Antibody variants against a bacterial DUF433 domain-containing protein

A loop tyrosine, next to an aspartate at the end of a helix, marks this site on a bacterial DUF433 domain-containing protein. The binder is an antibody Fv. All structures and outcomes here are computed, and none has been confirmed by experiment.

Target: MTLLDRITVNPLQCGGRPCIRGMRIRVSDVLDLLGAGVEVDEILSDYPDLEREDIHAALLWASRYVNHPRLSA

Starting design: VH: QVQLVQSGAEVKKPGSSVKVSCKASGGYFTLLPIHWVRQAPGQGLEWIGRILPLSDSTNYNQKFKGRATITADKSTSTAYMELSSLRSEDTAVYYCARAEYMRSGLLSYWGQGTLVTVSS VL: QIQLTQSPSSLSASVGDRVTITCSASSSVSNIYWYQQKPGKAPKAWIYYTSNLESGVPSRFSGSGSGTDYTLTISSLQPEDFATYYCQQKDGPILTFGGGTKVEIK

Computed backbone of the complex, before any changes:
Amino acid sequence: MTLLDRITVNPLQCGGRPCIRGMRIRVSDVLDLLGAGVEVDEILSDYPDLEREDIHAALLWASRYVNHPRLSA
Amino acid sequence: QVQLVQSGAEVKKPGSSVKVSCKASGGYFTLLPIHWVRQAPGQGLEWIGRILPLSDSTNYNQKFKGRATITADKSTSTAYMELSSLRSEDTAVYYCARAEYMRSGLLSYWGQGTLVTVSS
Amino acid sequence: QIQLTQSPSSLSASVGDRVTITCSASSSVSNIYWYQQKPGKAPKAWIYYTSNLESGVPSRFSGSGSGTDYTLTISSLQPEDFATYYCQQKDGPILTFGGGTKVEIK
Repeated sequence: MTLLDRITVNPLQCGGRPCIRGMRIRVSDVLDLLGAGVEVDEILSDYPDLEREDIHAALLWASRYVNHPRLSA
Repeated sequence: QVQLVQSGAEVKKPGSSVKVSCKASGGYFTLLPIHWVRQAPGQGLEWIGRILPLSDSTNYNQKFKGRATITADKSTSTAYMELSSLRSEDTAVYYCARAEYMRSGLLSYWGQGTLVTVSS
Repeated sequence: QIQLTQSPSSLSASVGDRVTITCSASSSVSNIYWYQQKPGKAPKAWIYYTSNLESGVPSRFSGSGSGTDYTLTISSLQPEDFATYYCQQKDGPILTFGGGTKVEIK
């Protein structure tokens, strides 16, 4: 099982948005916390169901996503 | 700027329930916990519990488990704390509080407090 | 659940005195946070991550410790420092406060 296997896309969860291991936590929620400057250990402290590898998976998924050509919004 | 505005003071009879509200403004409501802390007259601070509005996940001080219920309404950015089966020793000022993003263990923002008086 | 015990529960001191307040945890904690509270006011965040002062906190305050034993020290007590001080820890999502230490004028 690879790191990106931690990212799930399910139309019945999170509105079909990429989420962490089937949880109600989206990749974008993790990125928003990191972007606000919350340290990884503090995220894990408040989100005890998250694992450190989930943070890494969210970052890796986002990195690959931004390398795709963008569609007009 | 984060602000927490609480509902007004309440006078309650023993055996009843109280529900205190805490409206948050500034910053993201859903991503960081909202905590509830009380202080009886002349006494110290006592953590009641917290809610993480993103997932509705709650955690409670064991002392209040079964009597306290913390909820959040994301559409109004408001948290609630309900305490049931009130006794005279539940007379206290009830605070909601929130951490700064960079210091999640430190409660940097506090509501003005809500005095709940339990008397017969 | 981790319990925090503050000592002393109260103390009397004169302006200029060195004051030390202790906070002992029932099991090892990573950090202690400190709050100052004056009568009729909500607590104010004072020290985070054991030793870091919040913005606006005078340099006469310091925090230290590790494991189960932590201290808040005021090197030269000033009139505005008479207040109650609380320690706090965070264990995952759970917070615990100490019982408080009231610092009074002698």

Binder residues are marked HC (heavy chain) or LC (light chain), and unmarked residues belong to the target. Numbering is sequential along each chain. Each variant is compared with the baseline, the best design so far, which at first is the starting design.

1. What does LC G92Q do in CDR-L3? Prediction: Computed binding goes down. The glycine hydrogen-bonds to target S45 through its backbone, and with glutamine the antibody cannot be placed reliably on the target. Such a close backbone approach may leave little room for a side chain.

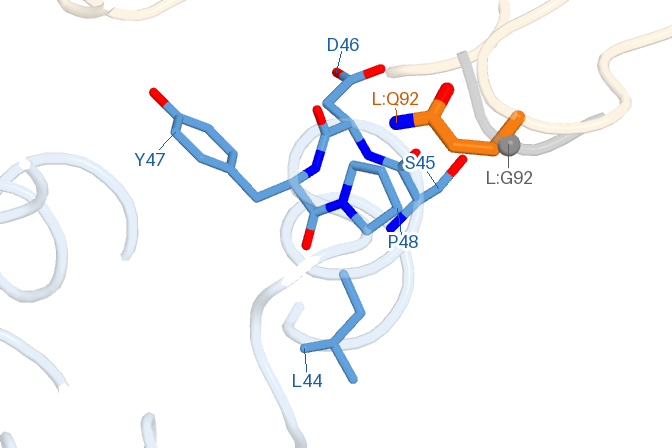
LC G92Q is laid onto the baseline pose near L44, S45, D46, Y47 and P48, with the old side chain gray, the new one orange and target residues blue. Only one of the repeated predictions is pictured each time, with dashes for its possible hydrogen bonds; the text counts only contacts that most of the models share.

2. How does LC P93A, one position along, fare? Prediction: The mutation is computed to be unfavorable. Proline only grazes target S45, yet the alanine variant has no dependable binding geometry. Proline's rigid ring may hold CDR-L3 in shape.

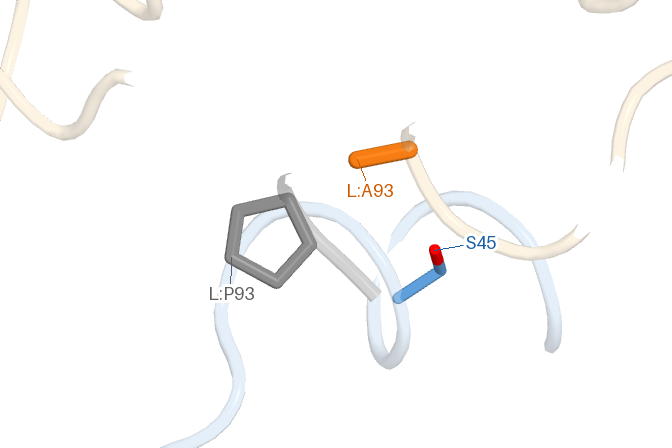
LC P93A is shown beside target S45.

3. What follows from HC L54E in CDR-H2? Prediction: Predicted affinity decreases. Leucine rests against target I25, D29 and Y47 and makes a backbone hydrogen bond to R24. The glutamate variant's placement is uncertain, plausibly because a negative charge suits neither the nonpolar surfaces of I25 and Y47 nor the acidic D29.

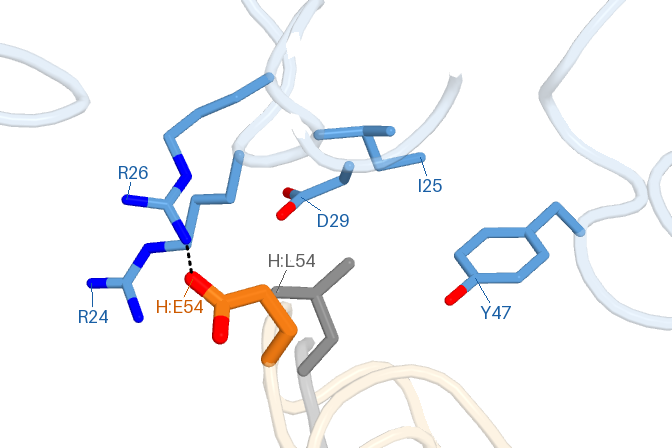
HC L54E is shown with target R24, I25, R26, D29 and Y47.

4. What is the effect of HC M102R in CDR-H3? Prediction: Computed binding goes up, and this variant becomes the baseline. Methionine lies against target G37, whereas arginine only brushes G37 and E42. Elsewhere, HC Y101 gains contact with G37 and LC P93 with P48. A positive charge near acidic E42 may explain the gain.

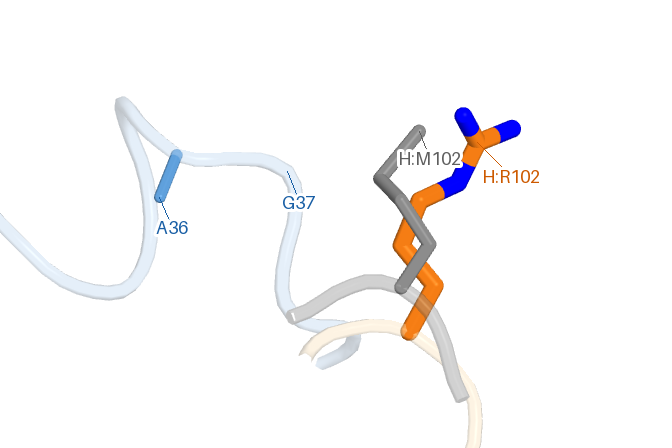
HC M102R appears with target A36 and G37.

5. How does CDR-H3 respond to HC S104P? Prediction: The mutation is predicted to be harmful. Serine hydrogen-bonds to target E42 through both backbone and side chain. Proline, lacking an amide hydrogen and a hydroxyl, merely leans on E42, which probably accounts for the cost. LC Y49 also loses its hydrogen bond to E42, although LC K90 gains a salt bridge there.

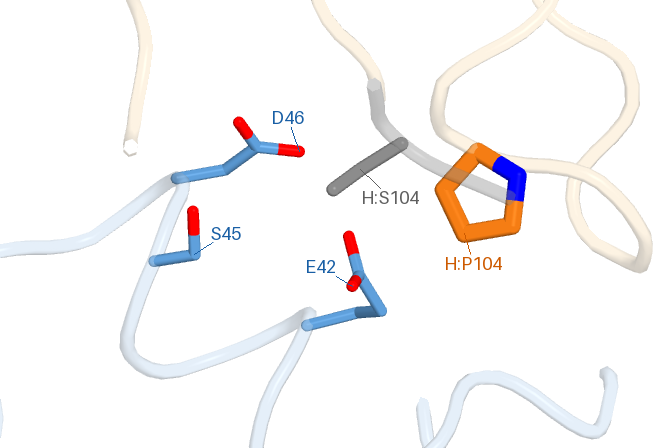
HC S104P is drawn with target E42, S45 and D46.

6. What happens with LC G92T? Prediction: Predicted affinity decreases sharply. Threonine presses against target S45 in place of glycine's backbone hydrogen bond. The heavy chain's contacts shift too, with HC P33 leaving D46 and HC L54 leaving I25. Together with the glutamine result, this suggests a need for glycine's small size or backbone freedom.

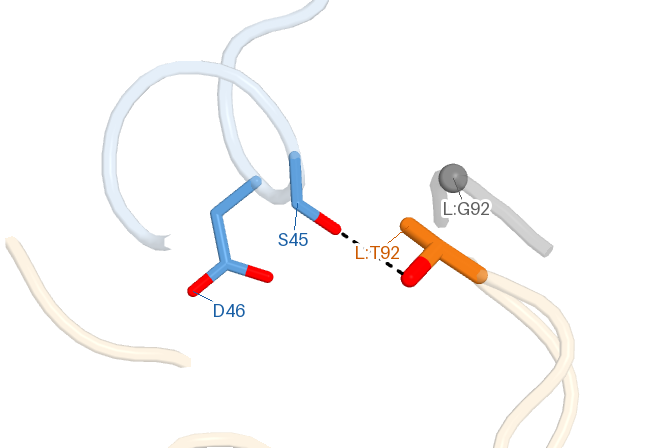
LC G92T is shown with target S45 and D46.

7. What does reversing the charge with HC R102E do? Prediction: Computed binding goes down. Like arginine, glutamate only skims target G37 and E42, and it also brushes A36. The contacts of HC Y101 with G37 and LC P93 with P48 disappear. Repulsion from E42 would fit arginine's advantage over both glutamate and methionine.

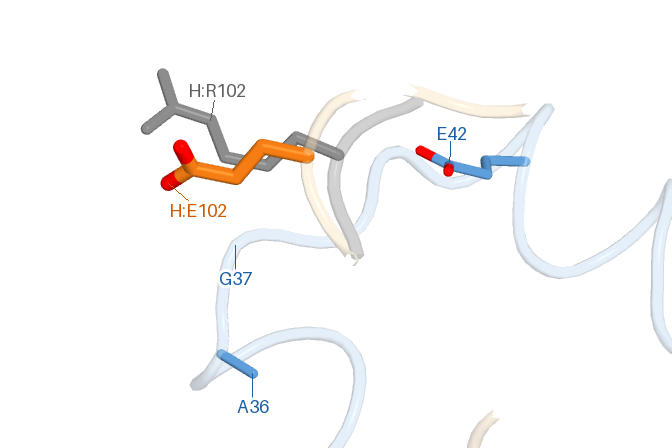
HC R102E appears near target A36, G37 and E42.

8. How does HC S104T compare with the baseline? Prediction: It is predicted to be harmless but brings no gain, so serine stays. Threonine also has a hydroxyl and preserves the hydrogen bonds and packing with target E42. HC Y101 loses G37 and LC P93 loses P48, suggesting that those contacts matter little.

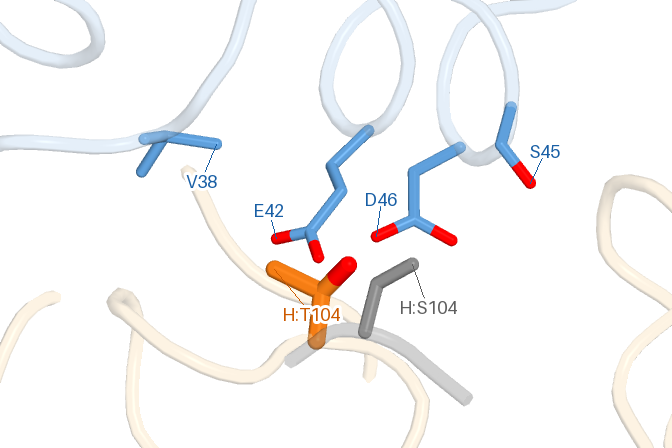
HC S104T is drawn with target V38, E42, S45 and D46.

9. What comes of LC P93G? Prediction: The mutation is computed to be strongly unfavorable. Proline sits against target P48 in this baseline, while glycine makes no lasting contact. Hydrogen bonds to E42 and D46 are lost elsewhere, despite new salt bridges to both. Since alanine also does poorly, proline's restraint on the loop seems the likeliest explanation.

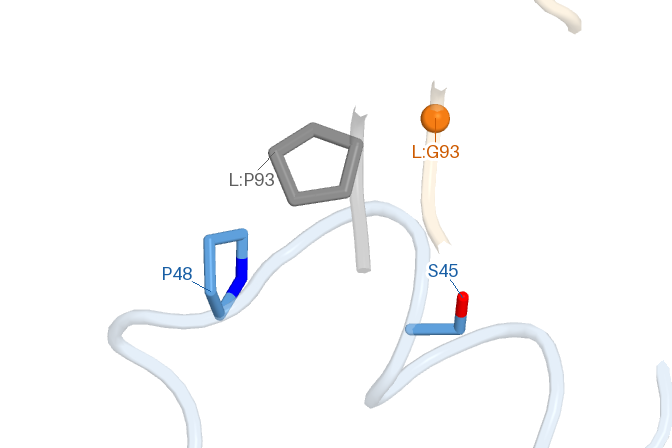
LC P93G is shown with target S45 and P48.

10. What does HC L31M do in CDR-H1? Prediction: Predicted affinity decreases. Both residues contact target D29, D32 and L33 and make a backbone hydrogen bond to Y47. The contacts do not explain the difference.

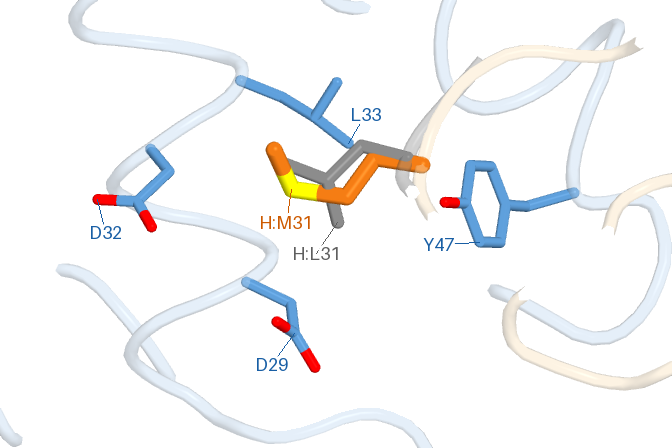
HC L31M appears with target D29, D32, L33 and Y47.

11. How does HC Y101P fare in CDR-H3? Prediction: It is predicted to be helpful and joins HC M102R in the baseline. Tyrosine covers target A36, G37 and V38, while proline reaches only A36. HC R102 now settles against G37 and LC K90 forms a salt bridge with E42, although E42 loses its hydrogen bonds to LC Y49 and the HC S104 backbone. Proline may steady a loop shape that places its neighbors better.

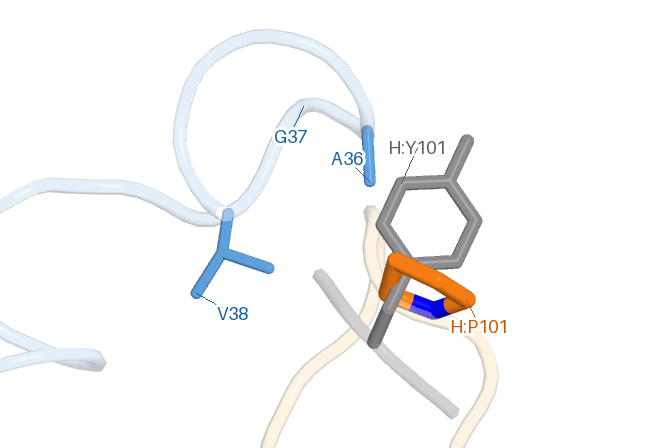
HC Y101P is drawn with target A36, G37 and V38.

12. What is the effect of HC D56G in CDR-H2? Prediction: Computed binding holds about level, and the baseline stands. Aspartate forms a salt bridge with target R24 in the starting design but hardly reaches it in this baseline. Glycine has no stable contact, so there is apparently little to lose.

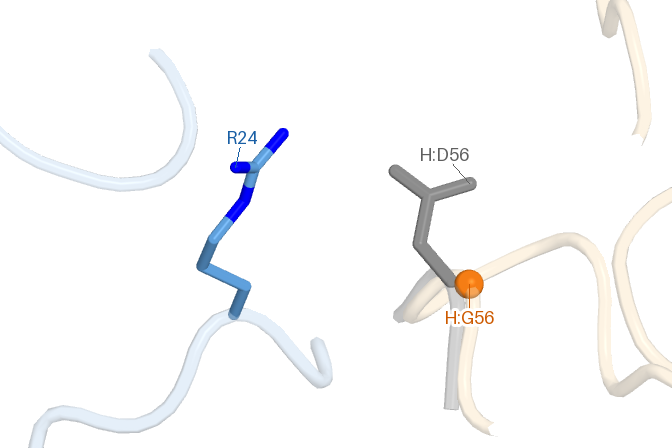
HC D56G is shown near target R24.

13. What follows from HC L32Y in CDR-H1? Prediction: The mutation is predicted to be harmful. Leucine lightly touches target L33 and V38, and tyrosine meets L33 more fully. However, HC Y28 and HC P101 both leave A36, and LC K90 loses its salt bridge with E42. The larger ring may displace its neighbors, outweighing new polar contacts from HC D56 and LC Y49.

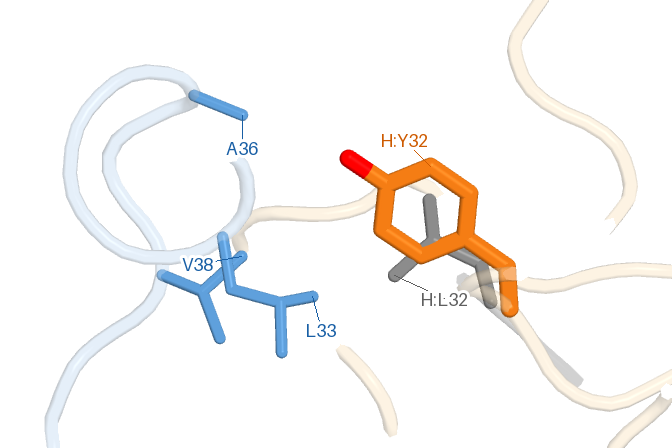
HC L32Y appears with target L33, A36 and V38.

14. How does CDR-H2 respond to HC S55L? Prediction: Predicted affinity increases, and the mutation enters the baseline. Serine scarcely meets target R24. Leucine makes a backbone hydrogen bond to it and nestles against R24, I25 and Y47, probably extending the nonpolar patch formed by HC L52 and HC L54.

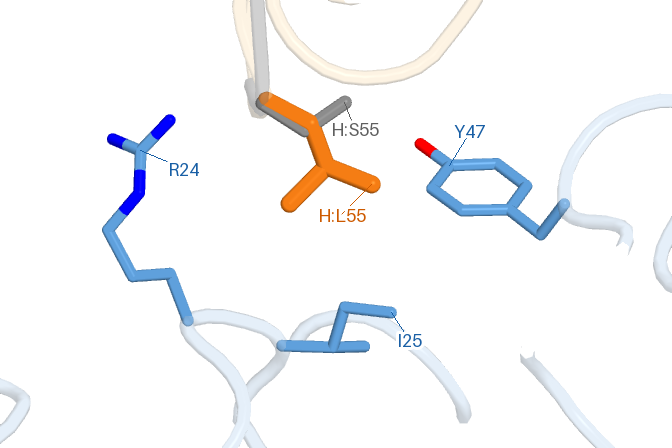
HC S55L is drawn with target R24, I25 and Y47.

15. What happens with HC Y28E in CDR-H1? Prediction: The mutation is computed to be neutral and is not carried forward. Tyrosine lies against target A36, whereas glutamate finds no steady partner. That contact therefore appears dispensable.

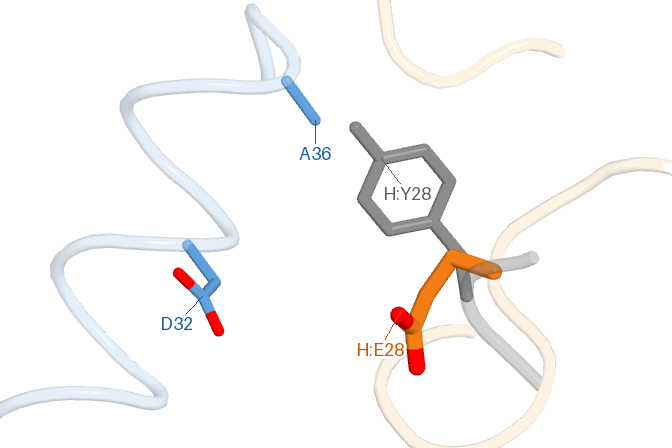
HC Y28E is shown with target D32 and A36.

16. What does HC S104Y do? Prediction: Predicted affinity is about unchanged, so serine remains. Tyrosine trades serine's hydrogen bond to target E42 for one to D46 and spreads across V38, E42 and D46. Meanwhile, LC G92 loses its backbone hydrogen bond to S45, so gains and losses may cancel.

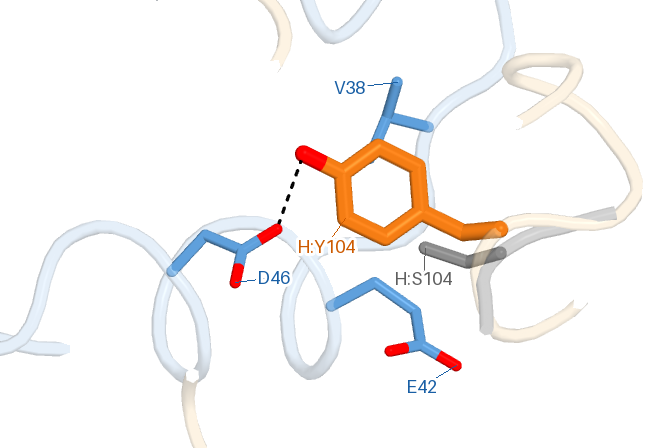
HC S104Y appears with target V38, E42 and D46.

The best design overall is variant 14, which carries HC M102R, HC Y101P and HC S55L. Its predicted binding is far better than that of the starting design, and its interface is modelled with confidence.

Final design: VH: QVQLVQSGAEVKKPGSSVKVSCKASGGYFTLLPIHWVRQAPGQGLEWIGRILPLLDSTNYNQKFKGRATITADKSTSTAYMELSSLRSEDTAVYYCARAEPRRSGLLSYWGQGTLVTVSS VL: QIQLTQSPSSLSASVGDRVTITCSASSSVSNIYWYQQKPGKAPKAWIYYTSNLESGVPSRFSGSGSGTDYTLTISSLQPEDFATYYCQQKDGPILTFGGGTKVEIK

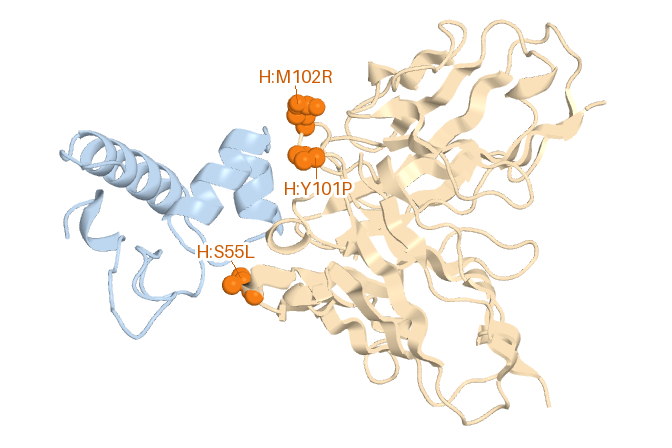
The whole final complex is shown with the target pale blue, the binder pale orange and the side chains that differ from the start as orange spheres.

Against this target, the predictions favor nonpolar side chains around I25 and Y47. HC L54 and HC L55 meet both, with HC L52 alongside on Y47. HC L31 adds a backbone hydrogen bond to Y47, and leucine is preferred there over methionine.

Near acidic E42 and D46, they favor positive charge and hydrogen-bond donors. Arginine suits HC 102, and LC K90 bridges both acids, though it is never varied. Serine, threonine and tyrosine, each bearing a hydroxyl, are all accepted at HC 104. Loop shape also appears to matter, with proline preferred at HC 101 and LC 93, and glycine at LC 92 against S45. HC 28 and HC 56 tolerate the mutations tried.

The predictions argue against glutamate at HC 54 or HC 102, proline at HC 104, tyrosine at HC 32 and, above all, replacing the glycine or proline at LC 92 and LC 93.